Editing a minibinder against ComK

The target is competence protein ComK, with the sequence: MRMCDSFLINRTVLAVKAFFMGGNKSKIITTHGIYYSVLTPLELLNKACINYSSTWQGRTDVATVLLNYSKKPPFIIEPNKIGVFPTKSSKSPDCVFIFNHHISVHEVAKGQSVITFMAGISVTVKVSKNTILKQYQRLHTLMSVSNLRHQEKELYDRENGFDDRIVW

The starting binder has the sequence: SLFDRLSEAFQRLARALLQTDDDEEQERLFRQLLNSPGIDDVAEEFLSRNPNPTVRAFTIDDFIAFFRQ

Modelled complex:
Amino acid sequence: MRMCDSFLINRTVLAVKAFFMGGNKSKIITTHGIYYSVLTPLELLNKACINYSSTWQGRTDVATVLLNYSKKPPFIIEPNKIGVFPTKSSKSPDCVFIFNHHISVHEVAKGQSVITFMAGISVTVKVSKNTILKQYQRLHTLMSVSNLRHQEKELYDRENGFDDRIVW
Amino acid sequence: SLFDRLSEAFQRLARALLQTDDDEEQERLFRQLLNSPGIDDVAEEFLSRNPNPTVRAFTIDDFIAFFRQ
């Protein structure tokens, strides 16, 4: 069932990329192993956004509105928890979607880098190290701005009597 | 066989993983195998033996079961 694939997008996911094996169209790299889906990376990510009452387009529009990121925009799937940056245009078959974890990046050839996650799992991408570090910074800026706006609203609500402790 | 077509480095890591009884070492070795080009060939063979629904998982337990059979 196609909606079940979107539940694979959780904090264990490290990267999502196009990968064609049998009827599958995407490869999902996690701390627990590899998953393969019949959905394309964008279809999968869009359905994951729908689980948070949004769409992939809506989430990327936030990056444009808040930070003027219009090309290769990073986006947030789960507020404060799951953010993603693309390595290239989302229309590129070589685009890899990298999730918000600590990474190290090593350029192994011109226009080719290896991204290594804390768990030791790595993925090769067809972009320069500087492109990845810029995209990483853009994602974390987006997540920080989004989190600060949420914290400011909570403080305002508390100071004006709108306390979130309404259930006993 | 599929195992013979895998690189010597892959074969060495797979044998080491299957021989250790330490969970942390098994996970560390599997993470190295996930970085290897041959992992998708192994995953494809494993998944071809169970040709059912939309999402196909290939975890460390699947890897161990595949090579111990």
């Amino acid at each position: 069932m196609r909606m079940c694939d979107s539940f694979l997008i959780n904090r264990t996911v490290l990267a999502v990329k196009a990968f064609f094996m049998g009827g599958n169209k995407s490869k999902i790299i996690t701390t627990h192993g590899i998953y393969y889906s019949v959905l394309t990376p964008l279809e999968l990510l869009n359905k994951a956004c729908i689980n948070y009452s949004s769409t992939w387009q809506g989430r990327t529009d936030v990056a444009t509105v808040l930070l003027n990121y219009s090309k290769k925009p990073p986006f947030i799937i789960e507020p404060n928890k799951i953010g993603v940056f693309p390595t290239k245009s989302s229309k590129s078959p070589d685009c890899v979607f990298i999730f918000n974890h600590h990474i190290s990046v090593h350029e192994v050839a011109k226009g080719q880098s290896v991204i290594t996650f804390m768990a030791g799992i790595s993925v090769t991408v067809k972009v320069s190290k500087n492109t990845i570090l810029k995209q990483y910074q853009r994602l974390h800026t987006l997540m920080s701005v989004s989190n600060l706006r949420h914290q400011e609203k909570e403080l305002y609500d508390r100071e004006n009597g709108f306390d979130d402790r309404i259930v006993w | 066989s599929l195992f013979d077509r895998l690189s010597e480095a892959f074969q060495r890591l797979a044998r080491a993983l299957l021989q250790t009884d330490d969970d942390e070492e098994q996970e560390r070795l599997f993470r190295q195998l996930l970085n290897s080009p041959g992992i998708d060939d192994v995953a494809e063979e494993f998944l071809s033996r169970n040709p059912n629904p939309t999402v196909r998982a290939f975890t460390i337990d699947d890897f161990i079961a595949f090579f111990r059979q």

All structures and outcomes here come from computer predictions of the interface, not from measurements.

What would you expect D40Y/A57M to do to the strength of binding? It is predicted to weaken it greatly, so the starting design stays the incumbent, the one that receives the next edits. Binder D40 forms a salt bridge with target K27, hydrogen-bonds to target Y36 and rests against target F19, while binder A57 meets target Y35. The variant has no reliable placement. Losing the aspartate's charge is a plausible cause, but A57M may share the blame.

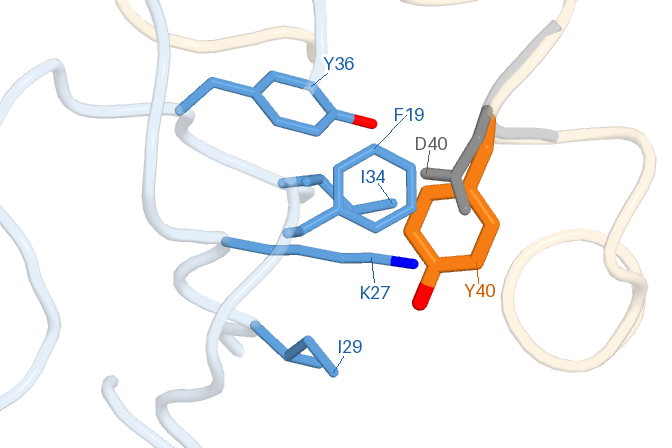
D40Y, overlaid on the earlier pose, is shown near target F19, K27, I29, I34 and Y36, with the old side chain gray, the new one orange and target residues blue. Throughout, dashed lines are the polar contacts of just the one model drawn; a bond that most other predictions lack is treated as absent in the text.

Assume N35S/T54D is introduced. Is binding predicted to drop? No, it is predicted to rise, and this variant becomes the incumbent. Binder N35, in helix 2, hydrogen-bonds to target G120 and S122 and touches I121; serine keeps only the bond to the S122 backbone. Binder loop residue 54 gives up a faint contact with target M1, and binder R56 stops leaning on target Y36. These losses do not explain the gain.

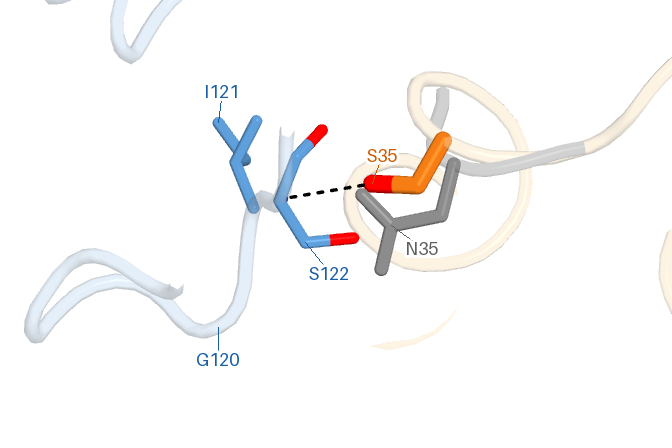
N35S is shown with target G120, I121 and S122.

Judging by predicted binding, is I39M/I60V worth synthesizing? No, it is expected to bind far worse. Binder I39, in helix 3, lies against target I34, and binder I60, in helix 4, grazes target H32. The variant cannot be placed with confidence. Flexible methionine may fit the hydrophobic contact less well than branched isoleucine, though the edits are not separated.

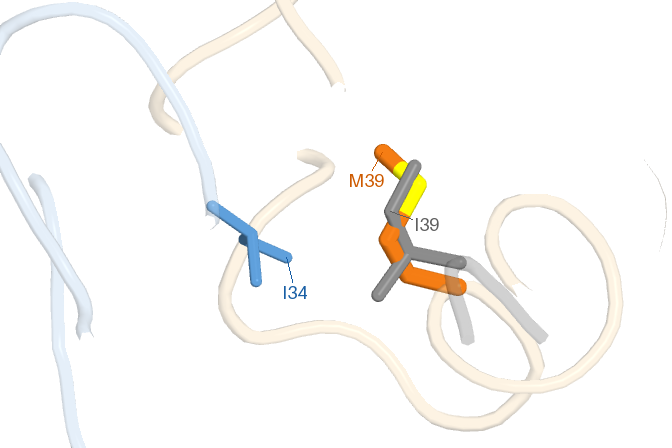
I39M is shown with target I34.

In which direction does F63L push computed binding? Sharply downward. Neither side chain at this helix 4 position holds a contact with the target, so the interface offers no explanation. The ring may instead support the binder's own fold.

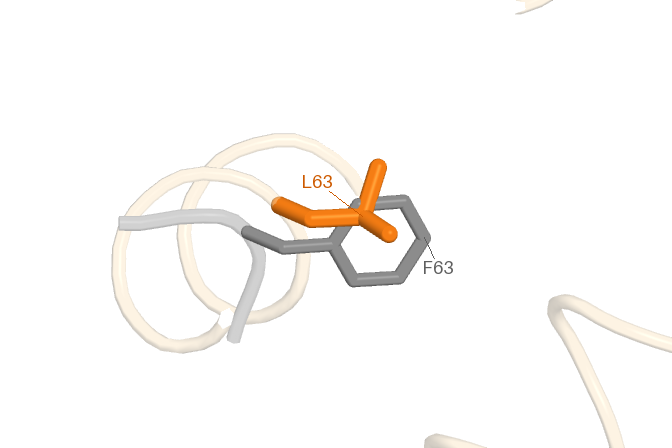
F63L is shown with no target residue close enough to draw.

What, if anything, is L47K expected to do to binding? Probably weaken it severely. Binder L47, in helix 3, sits against target Y36, and with lysine no dependable complex emerges. The tyrosine ring presumably suits a compact nonpolar neighbor better than a long, charged one.

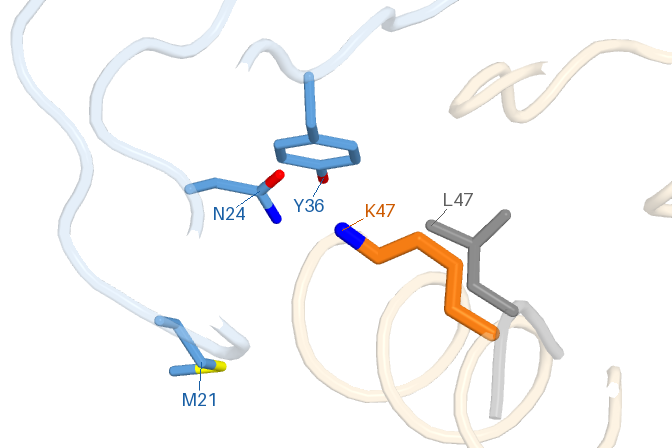
L47K is shown with target M21, N24 and Y36.

Suppose A57Y is made. Is binding expected to fall? No, it is expected to improve, and the edit is kept. Position 57 lies in the binder strand that pairs with the target's, and both alanine and tyrosine contact target Y35. The larger aromatic side chain likely covers more of that surface.

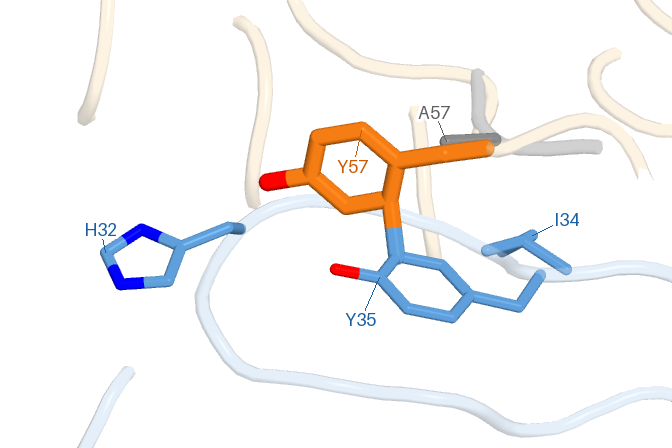
A57Y is shown with target H32, I34 and Y35.

Is D23P/F58L worth making, going by its modelled affinity? No, its predicted binding is much weaker. Binder position 23, in helix 2, has no lasting target contact before or after. Binder strand residue 58 keeps its backbone hydrogen bond with target I34, so the contacts implicate neither edit.

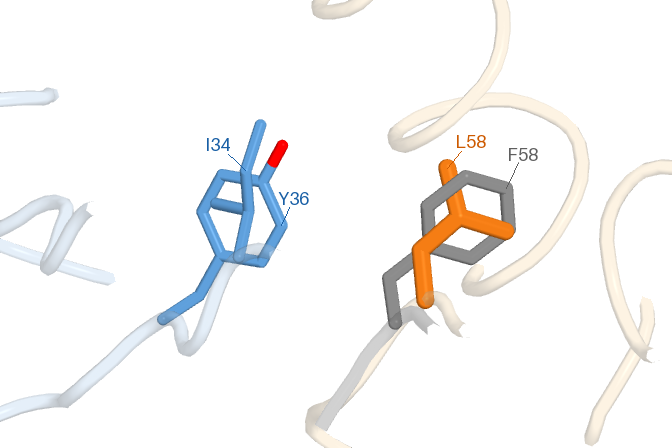
F58L, from D23P/F58L, is shown with target I34 and Y36.

Which way does F58L alone move binding? Steeply downward in the prediction, so it could account for the previous result. The backbone bond to target I34 survives, and binder R56 even gains a hydrogen bond to target N24 and contact with target Y36. These contacts do not explain the drop; perhaps phenylalanine braces the strand against the rest of the binder.

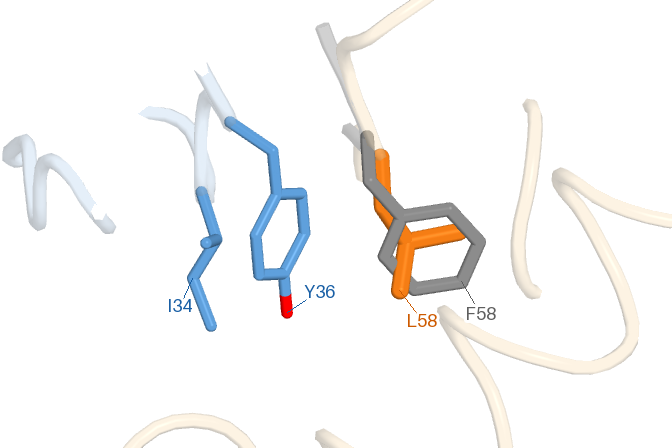
F58L alone is shown with target I34 and Y36.

What effect would you expect from I60P? Binding is predicted to be much weaker. Both residues only brush target H32, and binder R56 again gains a hydrogen bond to target N24, leaving the loss unexplained by contacts. Both variants that replace I60 fare badly, which suggests that isoleucine may help seat helix 4.

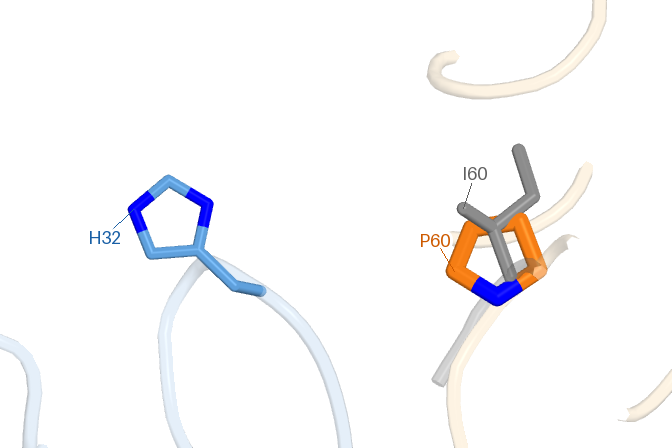
I60P is shown with target H32.

Assume P53G is introduced. Does predicted binding drop? Yes, by a lot. Binder P53, in the loop before the strand, rests against target M1, whereas the glycine variant finds no convincing position. Glycine removes the ring and frees the backbone, which may loosen the approach to the strand.

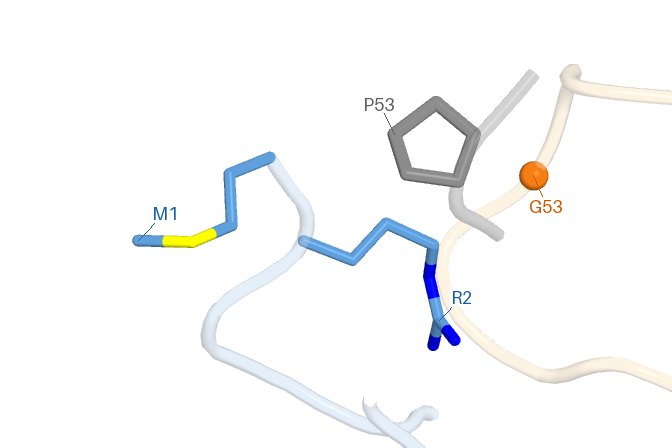
P53G, overlaid on the earlier pose, is shown with target M1 and R2.

Does its predicted affinity make F30Y/R31L worth synthesizing? No, it is expected to bind far less well. In helix 2, binder F30 skims target H32 and G33, and binder R31 lies along target A119 and I121. The variant's placement is uncertain. Leucine may lack arginine's reach, or the added hydroxyl may fit poorly at position 30.

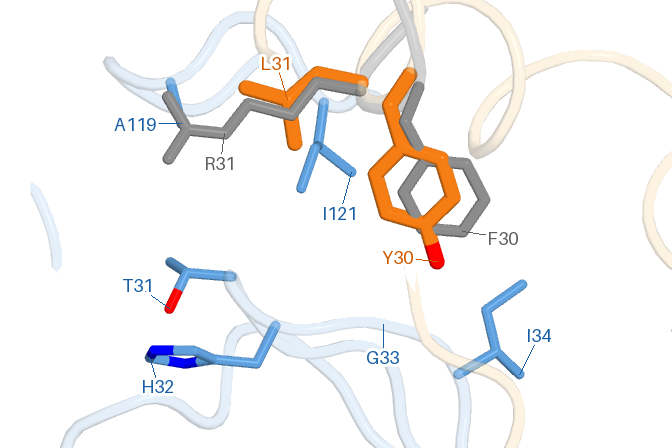
F30Y/R31L is shown with target T31, H32, G33, I34, A119 and I121.

In which direction does D23P/E24D/E27M push binding? Upward, as computed, and all three edits join the incumbent. Binder positions 23 and 24 still make no steady target contact, but M27, also in helix 2, lightly touches target T31 and H32, which glutamate did not. Binder R31 now settles against target T31, and binder D40 against target Y36. A snugger fit may be responsible, though no single edit can take the credit.

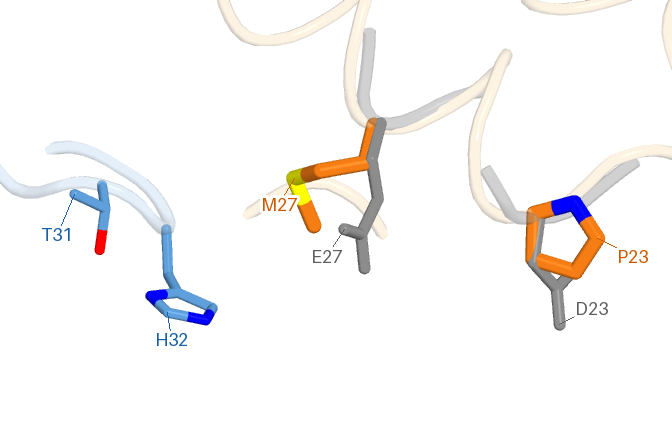
D23P and E27M are shown with target T31 and H32.

What should R31K/F58H do to predicted binding strength? Reduce it greatly. Binder R31 hydrogen-bonds to the backbone of target T31 and contacts target A119 and I121, while binder F58 pairs with the backbone of target I34. No trustworthy complex is predicted for the variant. Lysine keeps the charge but lacks arginine's broad hydrogen-bonding group; given F58L, however, losing phenylalanine could be enough.

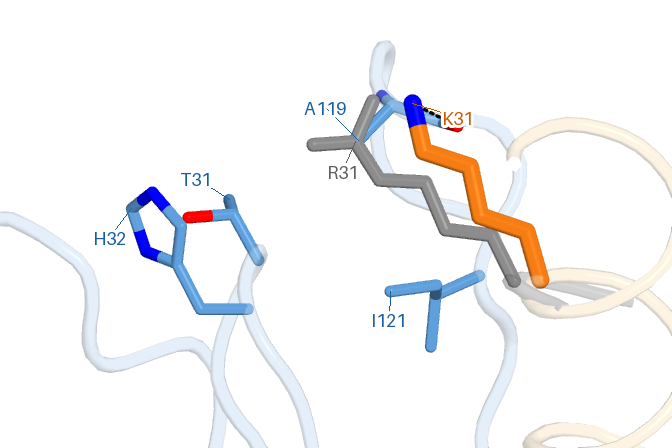
R31K is shown with target T31, H32, A119 and I121.

Suppose S35L/R56L/Y57Q is made. Is binding predicted to fall? Yes, steeply, and the binder's position becomes unclear. In the incumbent, S35 hydrogen-bonds to target S122, and R56 to target N24 while lying against target Y35 and Y36. Binder Y57 spreads over target F7, T30, G33, I34 and Y35, with a hydrogen bond to T30. Leucine side chains cannot hydrogen-bond and glutamine has no ring, so any of the edits could contribute.

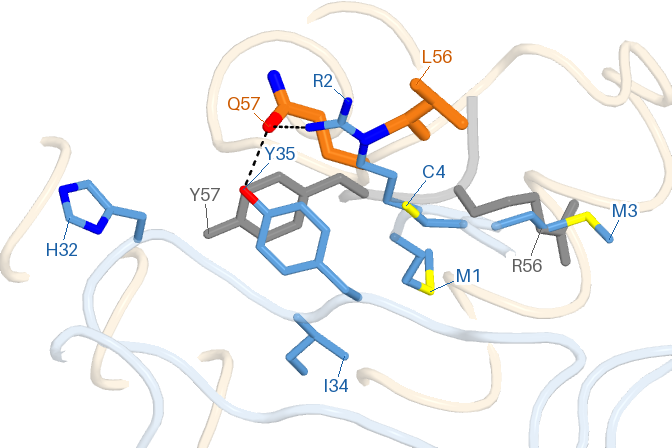
R56L and Y57Q are shown with target M1, R2, M3, C4, H32, I34 and Y35.

Is G38E/T59G worth synthesizing on the basis of computed binding? Yes, it is predicted to bind more tightly, and it becomes the incumbent. Binder position 38, in helix 3, holds no target contact either way, and loop position 59 stays in faint contact with target H32 and G33. Elsewhere, binder V55 gains contact with target Y35, and binder Y57 a hydrogen bond to the target H32 backbone. Binder F30, R31 and R56 lose packing against target G33, T31 and Y35, respectively. Glycine may let the strand resettle, or glutamate may stabilize the helix.

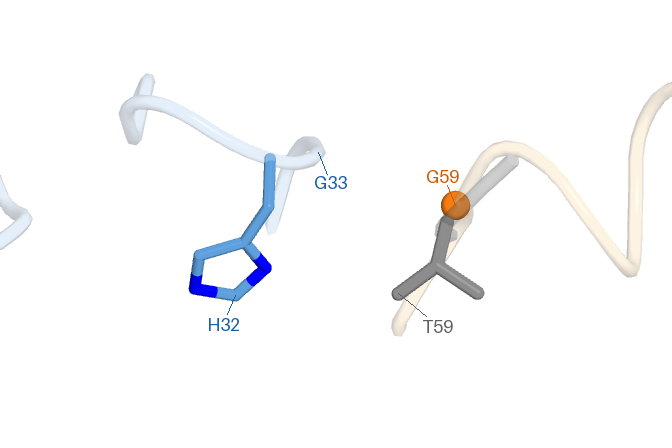
T59G is shown with target H32 and G33.

Which way does D40R/D54G/F58V move binding? Far downward, by prediction, with no reliable bound arrangement. Arginine replaces the acidic partner of target K27 with a like charge, which plausibly repels it. In the incumbent, D54 and F58 use their backbones to bond to target S6 and I34, and glycine or valine could unsettle that stretch. The effects cannot be separated.

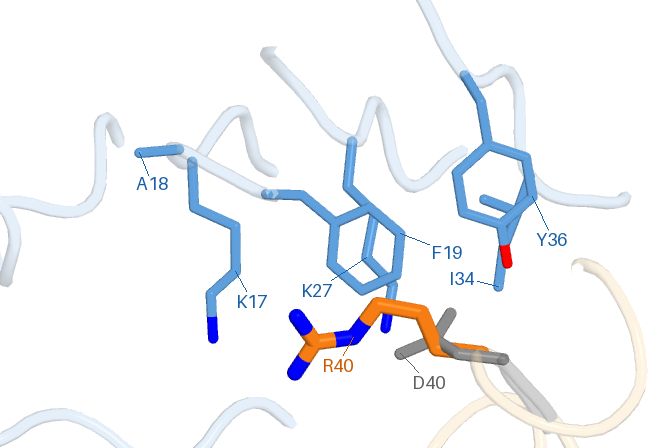
D40R, overlaid on the earlier pose, is shown with target K17, A18, F19, K27, I34 and Y36.

The best design overall carries D23P/E24D/E27M/N35S/G38E/T54D/A57Y/T59G. Its interface is modelled with confidence, and it is predicted to bind far better than the start. Its sequence is: SLFDRLSEAFQRLARALLQTDDPDEQMRLFRQLLSSPEIDDVAEEFLSRNPNPDVRYFGIDDFIAFFRQ

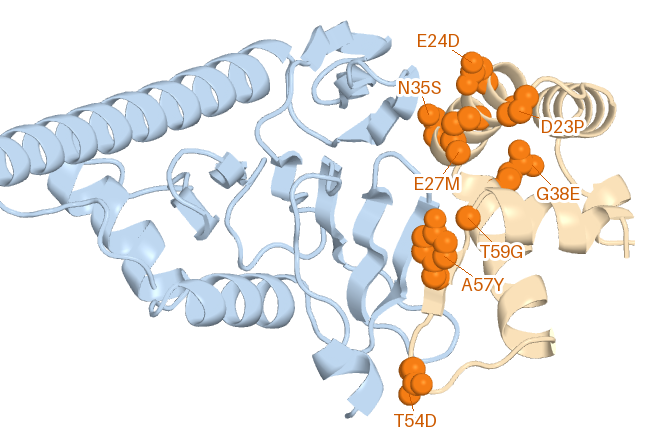
The final complex is shown with the target pale blue, the binder pale orange and side chains that differ from the start as orange spheres.

The predictions favor a binder strand that pairs with target I34 and Y36 through the backbones of F58 and R56, with tyrosine at 57 covering target Y35 and phenylalanine retained at 58. In helix 3, they favor acidic D40 opposite target K27 and nonpolar L47 against target Y36. In helix 2, they favor long R31 reaching target T31, A119 and I121, hydrophobic L34 against target I34 and I121, and small, polar S35 beside target S122. The evidence for binder positions 31, 35 and 40 comes only from combined edits, and L34 is never varied. The predictions argue against lysine at 47, leucine at 58 or 63, glycine at 53 and proline at 60, so even residues with little or no target contact deserve care.